Engineer: The target is a MIP18 family-like domain-containing protein.

Target sequence: MAKKLTKKDVIDALYNVIDMEIGLDIVNLGFVYGIDIDDDNNVKVVMTLTTPGCPLVAPLQEDVANRLKEIGANDVQVELVWDPPWNPSMMSEEARKRLLGE

Starting nanobody, numbered sequentially along the chain: EVQLVESGGGLVQAGGSLRLSCAASGFTISGDSMGWYRQAPGKQRVVVASISTGGSTWYANSVKGRFTISRDNAKNTVYLQMNSLKPEDTAVYYCARYHRGDNLINVSWGQGTQVTVSS

Predicted complex (target, then binder):
Amino acid sequence: MAKKLTKKDVIDALYNVIDMEIGLDIVNLGFVYGIDIDDDNNVKVVMTLTTPGCPLVAPLQEDVANRLKEIGANDVQVELVWDPPWNPSMMSEEARKRLLGE
Amino acid sequence: EVQLVESGGGLVQAGGSLRLSCAASGFTISGDSMGWYRQAPGKQRVVVASISTGGSTWYANSVKGRFTISRDNAKNTVYLQMNSLKPEDTAVYYCARYHRGDNLINVSWGQGTQVTVSS
């Protein structure tokens, strides 16, 4: 029987999902809006991107799904949302220092 | 409980100025990035300006050079100075808090303040 996943387990895995255009993980970039985990380890990740037309959407969604399955997720749903719209102030302090010179 | 209360909206003629205020309670703004969004009738809510914990600002292209976001951490208040107002700036303006609880972005909203710019 697979171990019940926690939000922390999922977040730790998501730190390994890199936006290849920007070069930082989706957690530090402020792309992750929500995580839902049910009793069967089905995981839903609610996330955004900088723009809706980014060609990296499908590869990024696939990377999220693969990383979560590696840690024991059963099914993975990645829901892309555009509200609230992302802006640079949603990045972590570390990401802002590296990308914006704060 | 987290609350954001916007004020300073009203009716103004094109070319005029308004200063919006967002008084925060239930948390200290110094630890969070803050922002202003607006929603015109029948349209989606869009980001207008934001300010990071370190004081860096970001503006939508439509307001650059006319609007200035600032924060006063001692008063737990965020401001939006709006100059050279245009009729297309007419909207309900919302203060927003970007909280990174458990490394997820959670956005808290105020109730909004109406800004109406007449031609």
């Amino acid at each position: 029987m697979a171990k019940k996943l926690t939000k922390k387990d999922v977040i730790d895995a998501l730190y390994n999902v890199i936006d290849m255009e920007i070069g930082l993980d989706i957690v530090n970039l402020g792309f992750v809006y929500g995580i839902d985990i049910d009793d069967d380890n089905n995981v839903k990740v609610v996330m955004t991107l900088t723009t809706p037309g980014c060609p990296l959407v499908a590869p990024l969604q696939e990377d999220v799904a693969n990383r979560l399955k590696e840690i024991g997720a059963n099914d993975v749903q990645v829901e892309l949302v555009w509200d609230p719209p992302w802006n640079p102030s949603m990045m972590s302090e570390e990401a802002r220092k590296r990308l914006l010179g704060e | 409980e987290v609350q954001l209360v916007e004020s300073g909206g009203g009716l103004v003629q094109a070319g005029g100025s308004l200063r919006l205020s967002c008084a925060a309670s239930g948390f200290t703004i110094s630890g969070d990035s803050m922002g202003w969004y607006r929603q015109a009738p029948g349209k989606q809510r869009v980001v207008v300006a934001s300010i990071s914990t370190g004081g860096s600002t970001w503006y939508a292209n439509s307001v650059k050079g006319r609007f200035t976001i600032s924060r006063d951490n001692a008063k737990n208040t965020v401001y939006l100075q709006m100059n050279s107002l245009k009729p297309e700036d007419t909207a309900v303006y919302y203060c927003a808090r970007y909280h990174r609880g458990d490394n997820l972005i959670n956005v808290s909203w105020g109730q909004g303040t109406q800004v109406t710019v007449s031609s």

Analyst: All structures and binding effects here are predictions; none of these binders has been made or tested.

Engineer: The first step is Y98R, in the binder's CDR3. What does it do?

Analyst: Tyr98 hydrogen-bonds to the target's Asn87 and rests against its Met90. With arginine, predicted affinity falls sharply, so the starting design remains the reference. The variant cannot be placed reliably on the target, leaving no new contacts to interpret. A flexible, charged chain is probably a poor substitute for a ring that supplies both packing and a hydroxyl.

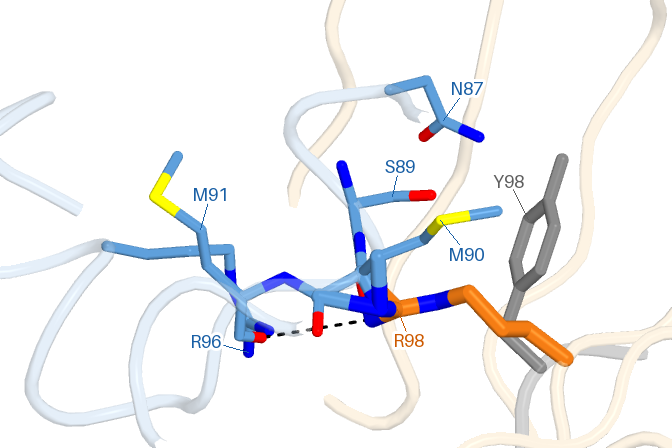
Y98R near target Asn87, Ser89 and Met90, with the old side chain gray, the new one orange and target residues blue. Only one of the repeated predictions is pictured each time, with dashes for its possible hydrogen bonds; the text counts only contacts that most of the models share.

Engineer: What about I105V, further along CDR3?

Analyst: Ile105 lies against target Gly30, Tyr33 and Met90, and its backbone hydrogen-bonds to that of target Val32. Computed binding goes up, and I105V joins the reference. Valine keeps all those contacts, while binder Arg100 gains contact with target Met91 and binder Asn103 loses contact with target Val27. The smaller branched side chain may fit more comfortably, though the contacts offer no clear explanation.

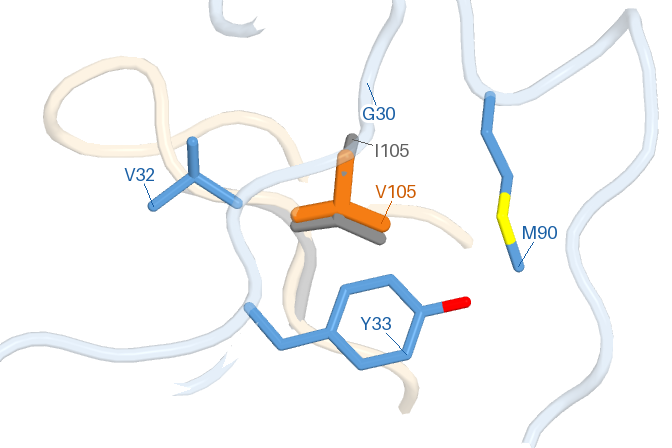
I105V beside target Gly30, Val32, Tyr33 and Met90.

Engineer: And a polar residue there, V105N?

Analyst: Val105 offers a nonpolar surface to target Gly30, Tyr33 and Met90. The asparagine variant ranks lower, so valine stays. Asn105 keeps the backbone bond to target Val32 and adds hydrogen bonds to the backbones of Gly30 and Met90. These probably fail to repay the cost of stripping water from an amide.

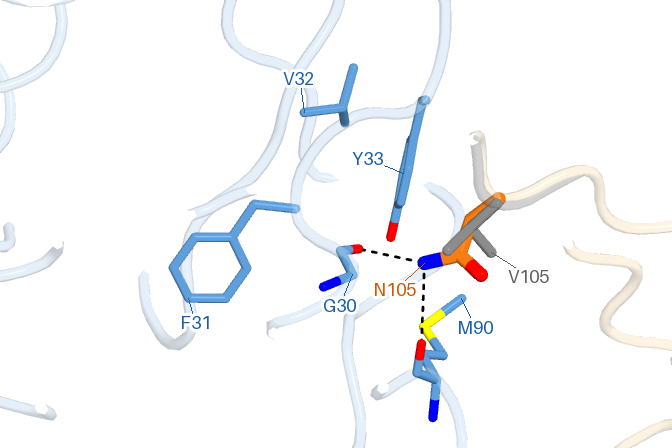
V105N among target Gly30, Val32, Tyr33 and Met90.

Engineer: How do S33R in CDR1 and R100K in CDR3 fare together?

Analyst: Binder Ser33 touches target Ser89 and hydrogen-bonds to its backbone. Binder Arg100 bonds to the backbones of target Val27 and Met90 and lies along Met91 and Ser92. The double variant is far less likely to bind, by the model, and is dropped. No trustworthy arrangement of the complex emerges. Crowding at position 33 or loss of arginine's forked hydrogen-bonding group could be responsible, but this step cannot separate them.

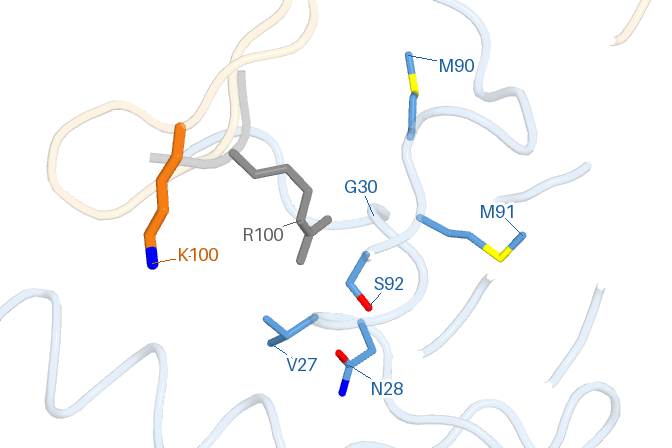
R100K, with the variant laid onto the earlier design's pose, near target Val27, Met90, Met91 and Ser92.

Engineer: What does R100F do alone?

Analyst: It removes the arginine that bridges the backbones of target Val27 and Met90. Computed binding goes down steeply, and the reference is unchanged. Phe100 lies against target Met90, Met91 and Ser92, but its ring cannot donate those hydrogen bonds, which is the likely problem. The bonds from binder Asn103 to target Tyr15 and from binder Val105 to target Val32 also disappear.

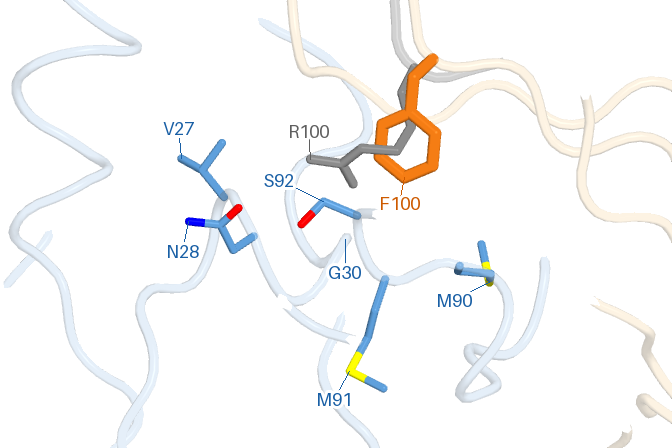
R100F alongside target Val27, Met90, Met91 and Ser92.

Engineer: Next come D102L and N103G, together in CDR3. What happens?

Analyst: Binder Asp102 only grazes target Lys7 and Ile11, while binder Asn103 hydrogen-bonds to target Tyr15. Predicted affinity rises, and both substitutions are carried forward. Leu102 settles against Lys7 and Lys8 in a target helix. Gly103 gives up the Tyr15 bond and makes little contact. Leucine may suit the hydrocarbon stems of the lysines, and glycine may let the loop turn more easily, but neither can be credited alone.

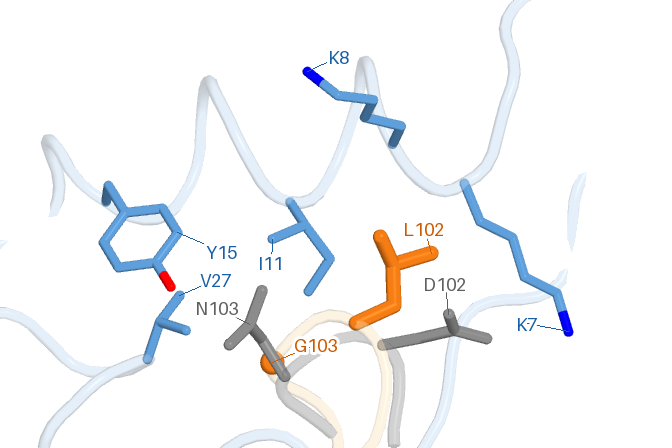
D102L and N103G with target Lys7, Lys8, Ile11, Tyr15 and Val27.

Engineer: Back in CDR1, what comes of S33I?

Analyst: Ser33 sits against target Ser89, bonded to its backbone. This variant ranks far lower, so serine is kept. Isoleucine hardly reaches target Ser89 or Arg96, and CDR2 suffers too: binder Ser52 and Trp58 lose their packing against target Arg96 and Asn87 respectively, and binder Ser56 loses its bond to target Glu102. A bulkier residue without a hydroxyl seems to unsettle this whole patch.

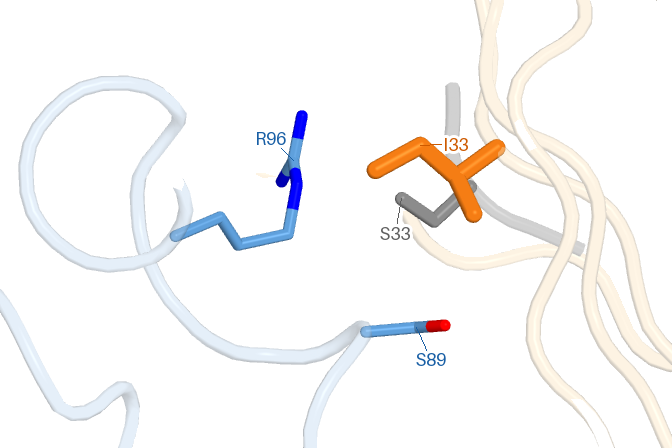
S33I next to target Ser89 and Arg96.

Engineer: How does G103D compare with the reference?

Analyst: Gly103 just brushes target Ile11, Val27 and Val32. With aspartate, computed binding goes down, and glycine stays. Asp103 hydrogen-bonds to target Tyr15 and touches both it and Val27, but binder Leu102 comes away from target Lys7 and Lys8. Engaging Tyr15 may hold the loop in a shape that suits the neighboring leucine less well.

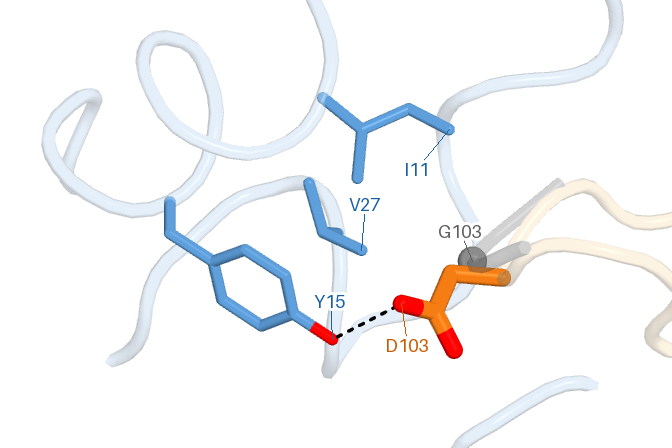
G103D with target Ile11, Tyr15 and Val27.

Engineer: And S56D, in CDR2?

Analyst: Ser56 touches target Glu102 and hydrogen-bonds to it. Predicted affinity falls, so the substitution is set aside. Asp56 puts a negative charge close to that glutamate, probably trading a hydrogen bond for repulsion.

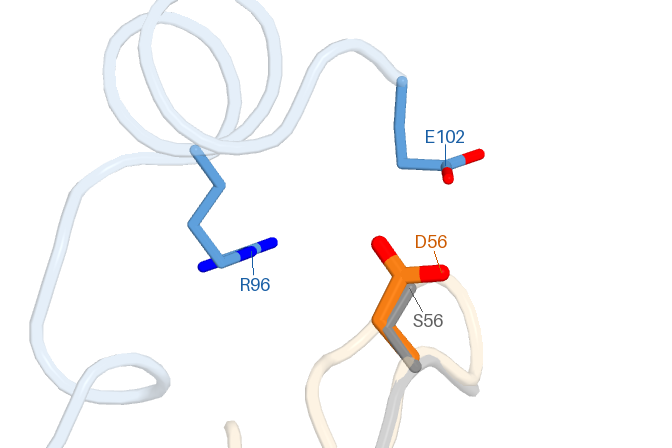
S56D near target Arg96 and Glu102.

Engineer: What does reversing a charge with R100E do?

Analyst: In this reference, Arg100 bonds to the backbones of target Val27 and Met90 and leans on Ser92. The model makes the variant less likely to bind, and arginine remains. Glu100 finds no lasting contact with the target. Backbone carbonyls need a hydrogen-bond donor, and a carboxylate presumably has nothing to offer them.

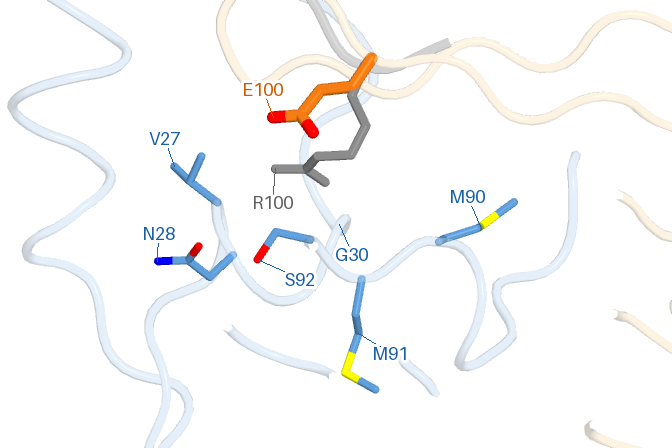
R100E near target Val27, Met90 and Ser92.

Engineer: What about G54K, in CDR2?

Analyst: Gly54 has only a glancing contact with target Arg96. The lysine variant ranks higher and becomes the reference. Lys54 forms a salt bridge with Glu93, on a target helix, and rests against target Glu102. A positive charge suits these acidic neighbors, but simply replacing a flexible glycine could also steady the loop. This step does not distinguish the two.

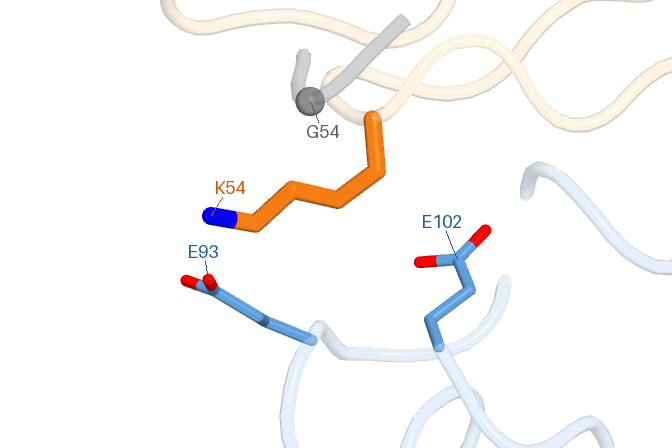
G54K with target Glu93 and Glu102.

Engineer: How does an aliphatic side chain fare, in R100L?

Analyst: Arg100 again links the backbones of target Val27 and Met90, with its chain along Met91 and Ser92. There is a large fall in predicted affinity, and the reference stands. Leu100 only skims target Met90, Met91 and Ser92. It appears to lack both the reach and the hydrogen-bond donors this site calls for.

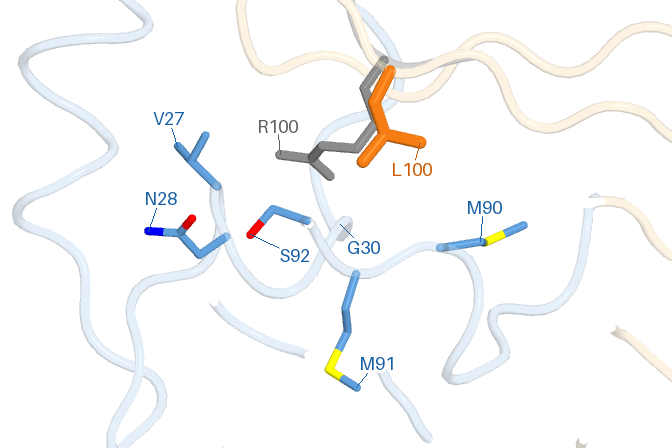
R100L beside target Val27, Met90, Met91 and Ser92.

Engineer: And R100F on the current reference?

Analyst: The same arginine bonds to target Val27 and Met90 are at stake. Computed binding goes down, so Arg100 is retained. Here the ring lies against target Val27 and Ser92, making neither hydrogen bond. In both backgrounds, aromatic packing seems unable to replace arginine's polar contacts.

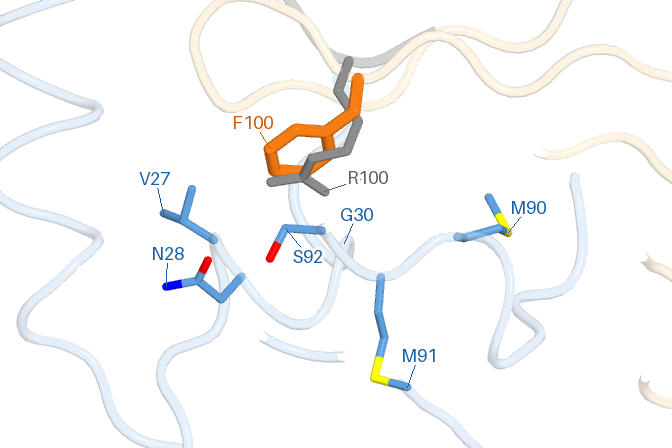
R100F among target Val27, Met90, Met91 and Ser92.

Engineer: What happens with L104F, in CDR3?

Analyst: Leu104 nestles among target Ile11, Val32, Gly34 and Ile35, a largely nonpolar patch where a helix meets a strand. Phenylalanine ranks lower and is not adopted. It adds contacts with target Lys7 and Tyr33 but loses Ile35, and binder Leu102 parts from target Lys7 and Lys8. The larger ring probably sits differently and displaces its neighbor.

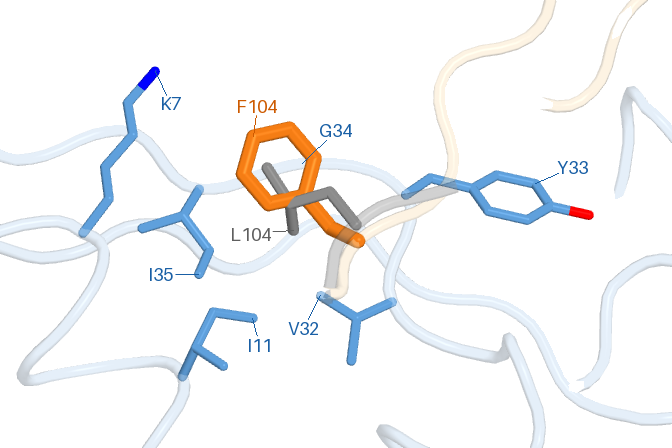
L104F with target Lys7, Ile11, Val32, Tyr33, Gly34 and Ile35.

Engineer: And removing that side chain with L104G?

Analyst: That takes away leucine's packing against target Ile11, Val32, Gly34 and Ile35. Predicted affinity falls, and leucine stays. Gly104 scarcely meets Ile11 and Val32. Binder Gly103 gains a backbone bond to target Gly34, but binder Leu102 loses target Lys7 and binder Val105 loses target Tyr33. Taken with phenylalanine, this suggests the patch suits a medium-sized hydrophobic residue.

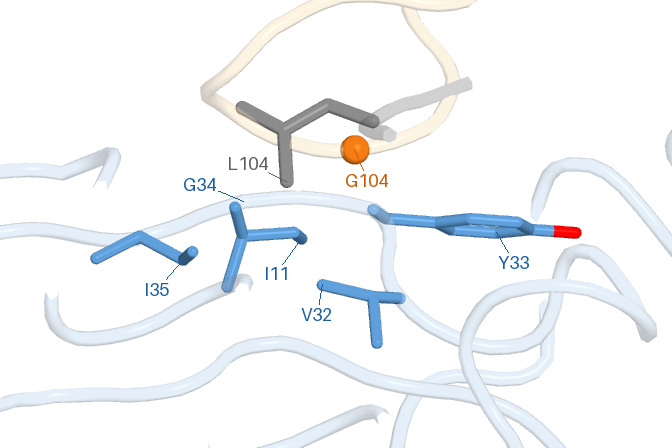
L104G near target Ile11, Val32, Gly34 and Ile35.

Engineer: What does pairing S56Y with V105L give?

Analyst: Binder Ser56 hydrogen-bonds to target Glu102. Binder Val105 now contacts target Gly30 and Tyr33, with its backbone bonded to Val32. By the model, the pair is much less likely to bind, and neither is kept. Tyr56 lies against the target's Leu100 and Glu102 without the hydrogen bond. Leu105 keeps the Val32 bond and Tyr33 contact but exchanges Gly30 for target Met90. Elsewhere, binder Arg45 gains a salt bridge to target Asp83. Either larger residue could be a poor fit, and the blame cannot be divided.

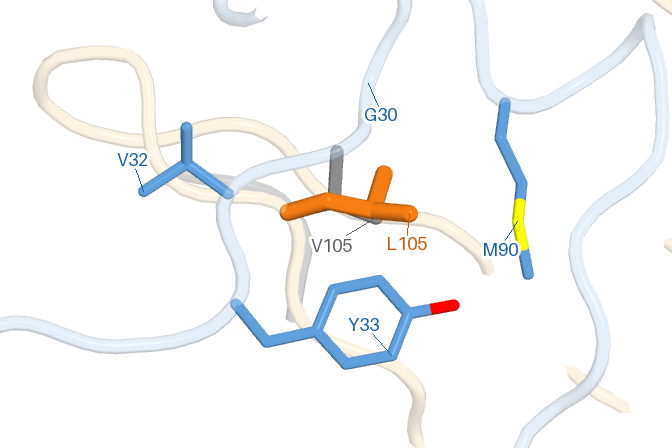
V105L beside target Gly30, Val32, Tyr33 and Met90.

Engineer: How about V105P?

Analyst: Valine touches target Gly30 and Tyr33 and pairs with Val32 through its backbone. Computed binding goes down a long way, so valine remains. Pro105 contacts target Gly30, Tyr33 and Met90, but the Val32 bond is gone. Proline has no backbone amide hydrogen and restricts the loop, which probably explains the loss. Farther off, binder Ser33 releases target Ser89, and binder Ser52 releases target Arg96.

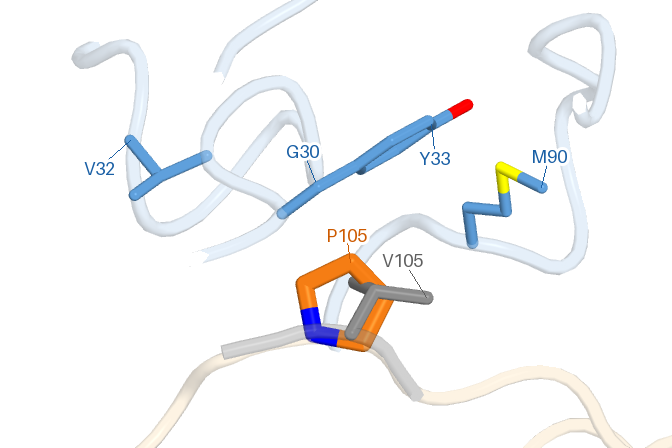
V105P among target Gly30, Val32, Tyr33 and Met90.

Engineer: What does K54A do?

Analyst: Lys54 has its salt bridge to target Glu93 and its contact with Glu102. Predicted affinity is essentially unchanged, and the reference keeps lysine. Ala54 makes only faint contact with Glu102, while binder Arg45 gains a salt bridge to target Asp83. The Glu93 bridge therefore looks dispensable. The earlier gain may owe more to replacing glycine, although the new bridge could be compensating.

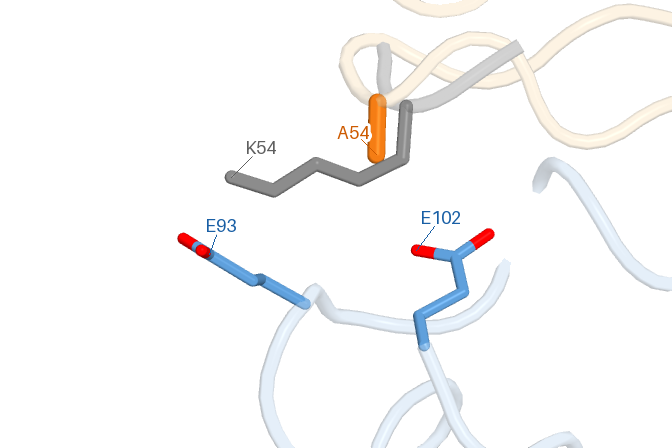
K54A with target Glu93 and Glu102.

Engineer: Which design comes out on top?

Analyst: The one carrying G54K, D102L, N103G and I105V. It ranks far higher than the start, and its interface is predicted with confidence.

Final sequence: EVQLVESGGGLVQAGGSLRLSCAASGFTISGDSMGWYRQAPGKQRVVVASISTKGSTWYANSVKGRFTISRDNAKNTVYLQMNSLKPEDTAVYYCARYHRGLGLVNVSWGQGTQVTVSS

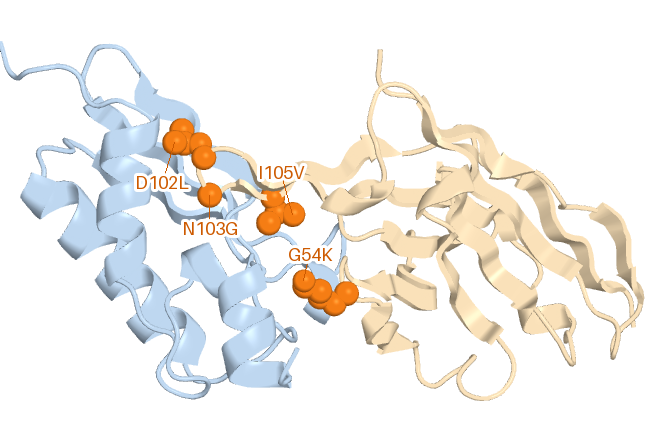
The whole final complex, with the target pale blue, the binder pale orange and the side chains that differ from the start as orange spheres.

Engineer: So what does this target want from a binder?

Analyst: The predictions favor a CDR3 that combines hydrogen bonds to the target's backbone with closely sized nonpolar side chains. Binder Arg100 bridges target Val27 and Met90, and every replacement tried ranks lower. Binder Tyr98 supplies a ring and hydroxyl for target Met90 and Asn87. Leucine suits position 104, against target Ile11 and Ile35, and valine suits 105, with its backbone free to pair with target Val32. Binder Leu102 and Gly103 are favored as a pair.

Outside CDR3, they favor small hydroxyl side chains at binder positions 33 and 56, facing target Ser89 and Glu102, while position 54 accepts lysine or alanine. Binder Ser50, Ser52, Thr53 and Trp58 add CDR2 contacts, and Tyr37, Val107 and Trp109 gather around target Pro84, though no step varies them.

The predictions argue against acidic residues at binder positions 56, 100 and 103, extra bulk at 33 or 104, glycine at 104, arginine at 98, nonpolar residues at 100, and asparagine or proline at 105. An added contact does not by itself raise predicted affinity, especially when a neighboring residue loses its own.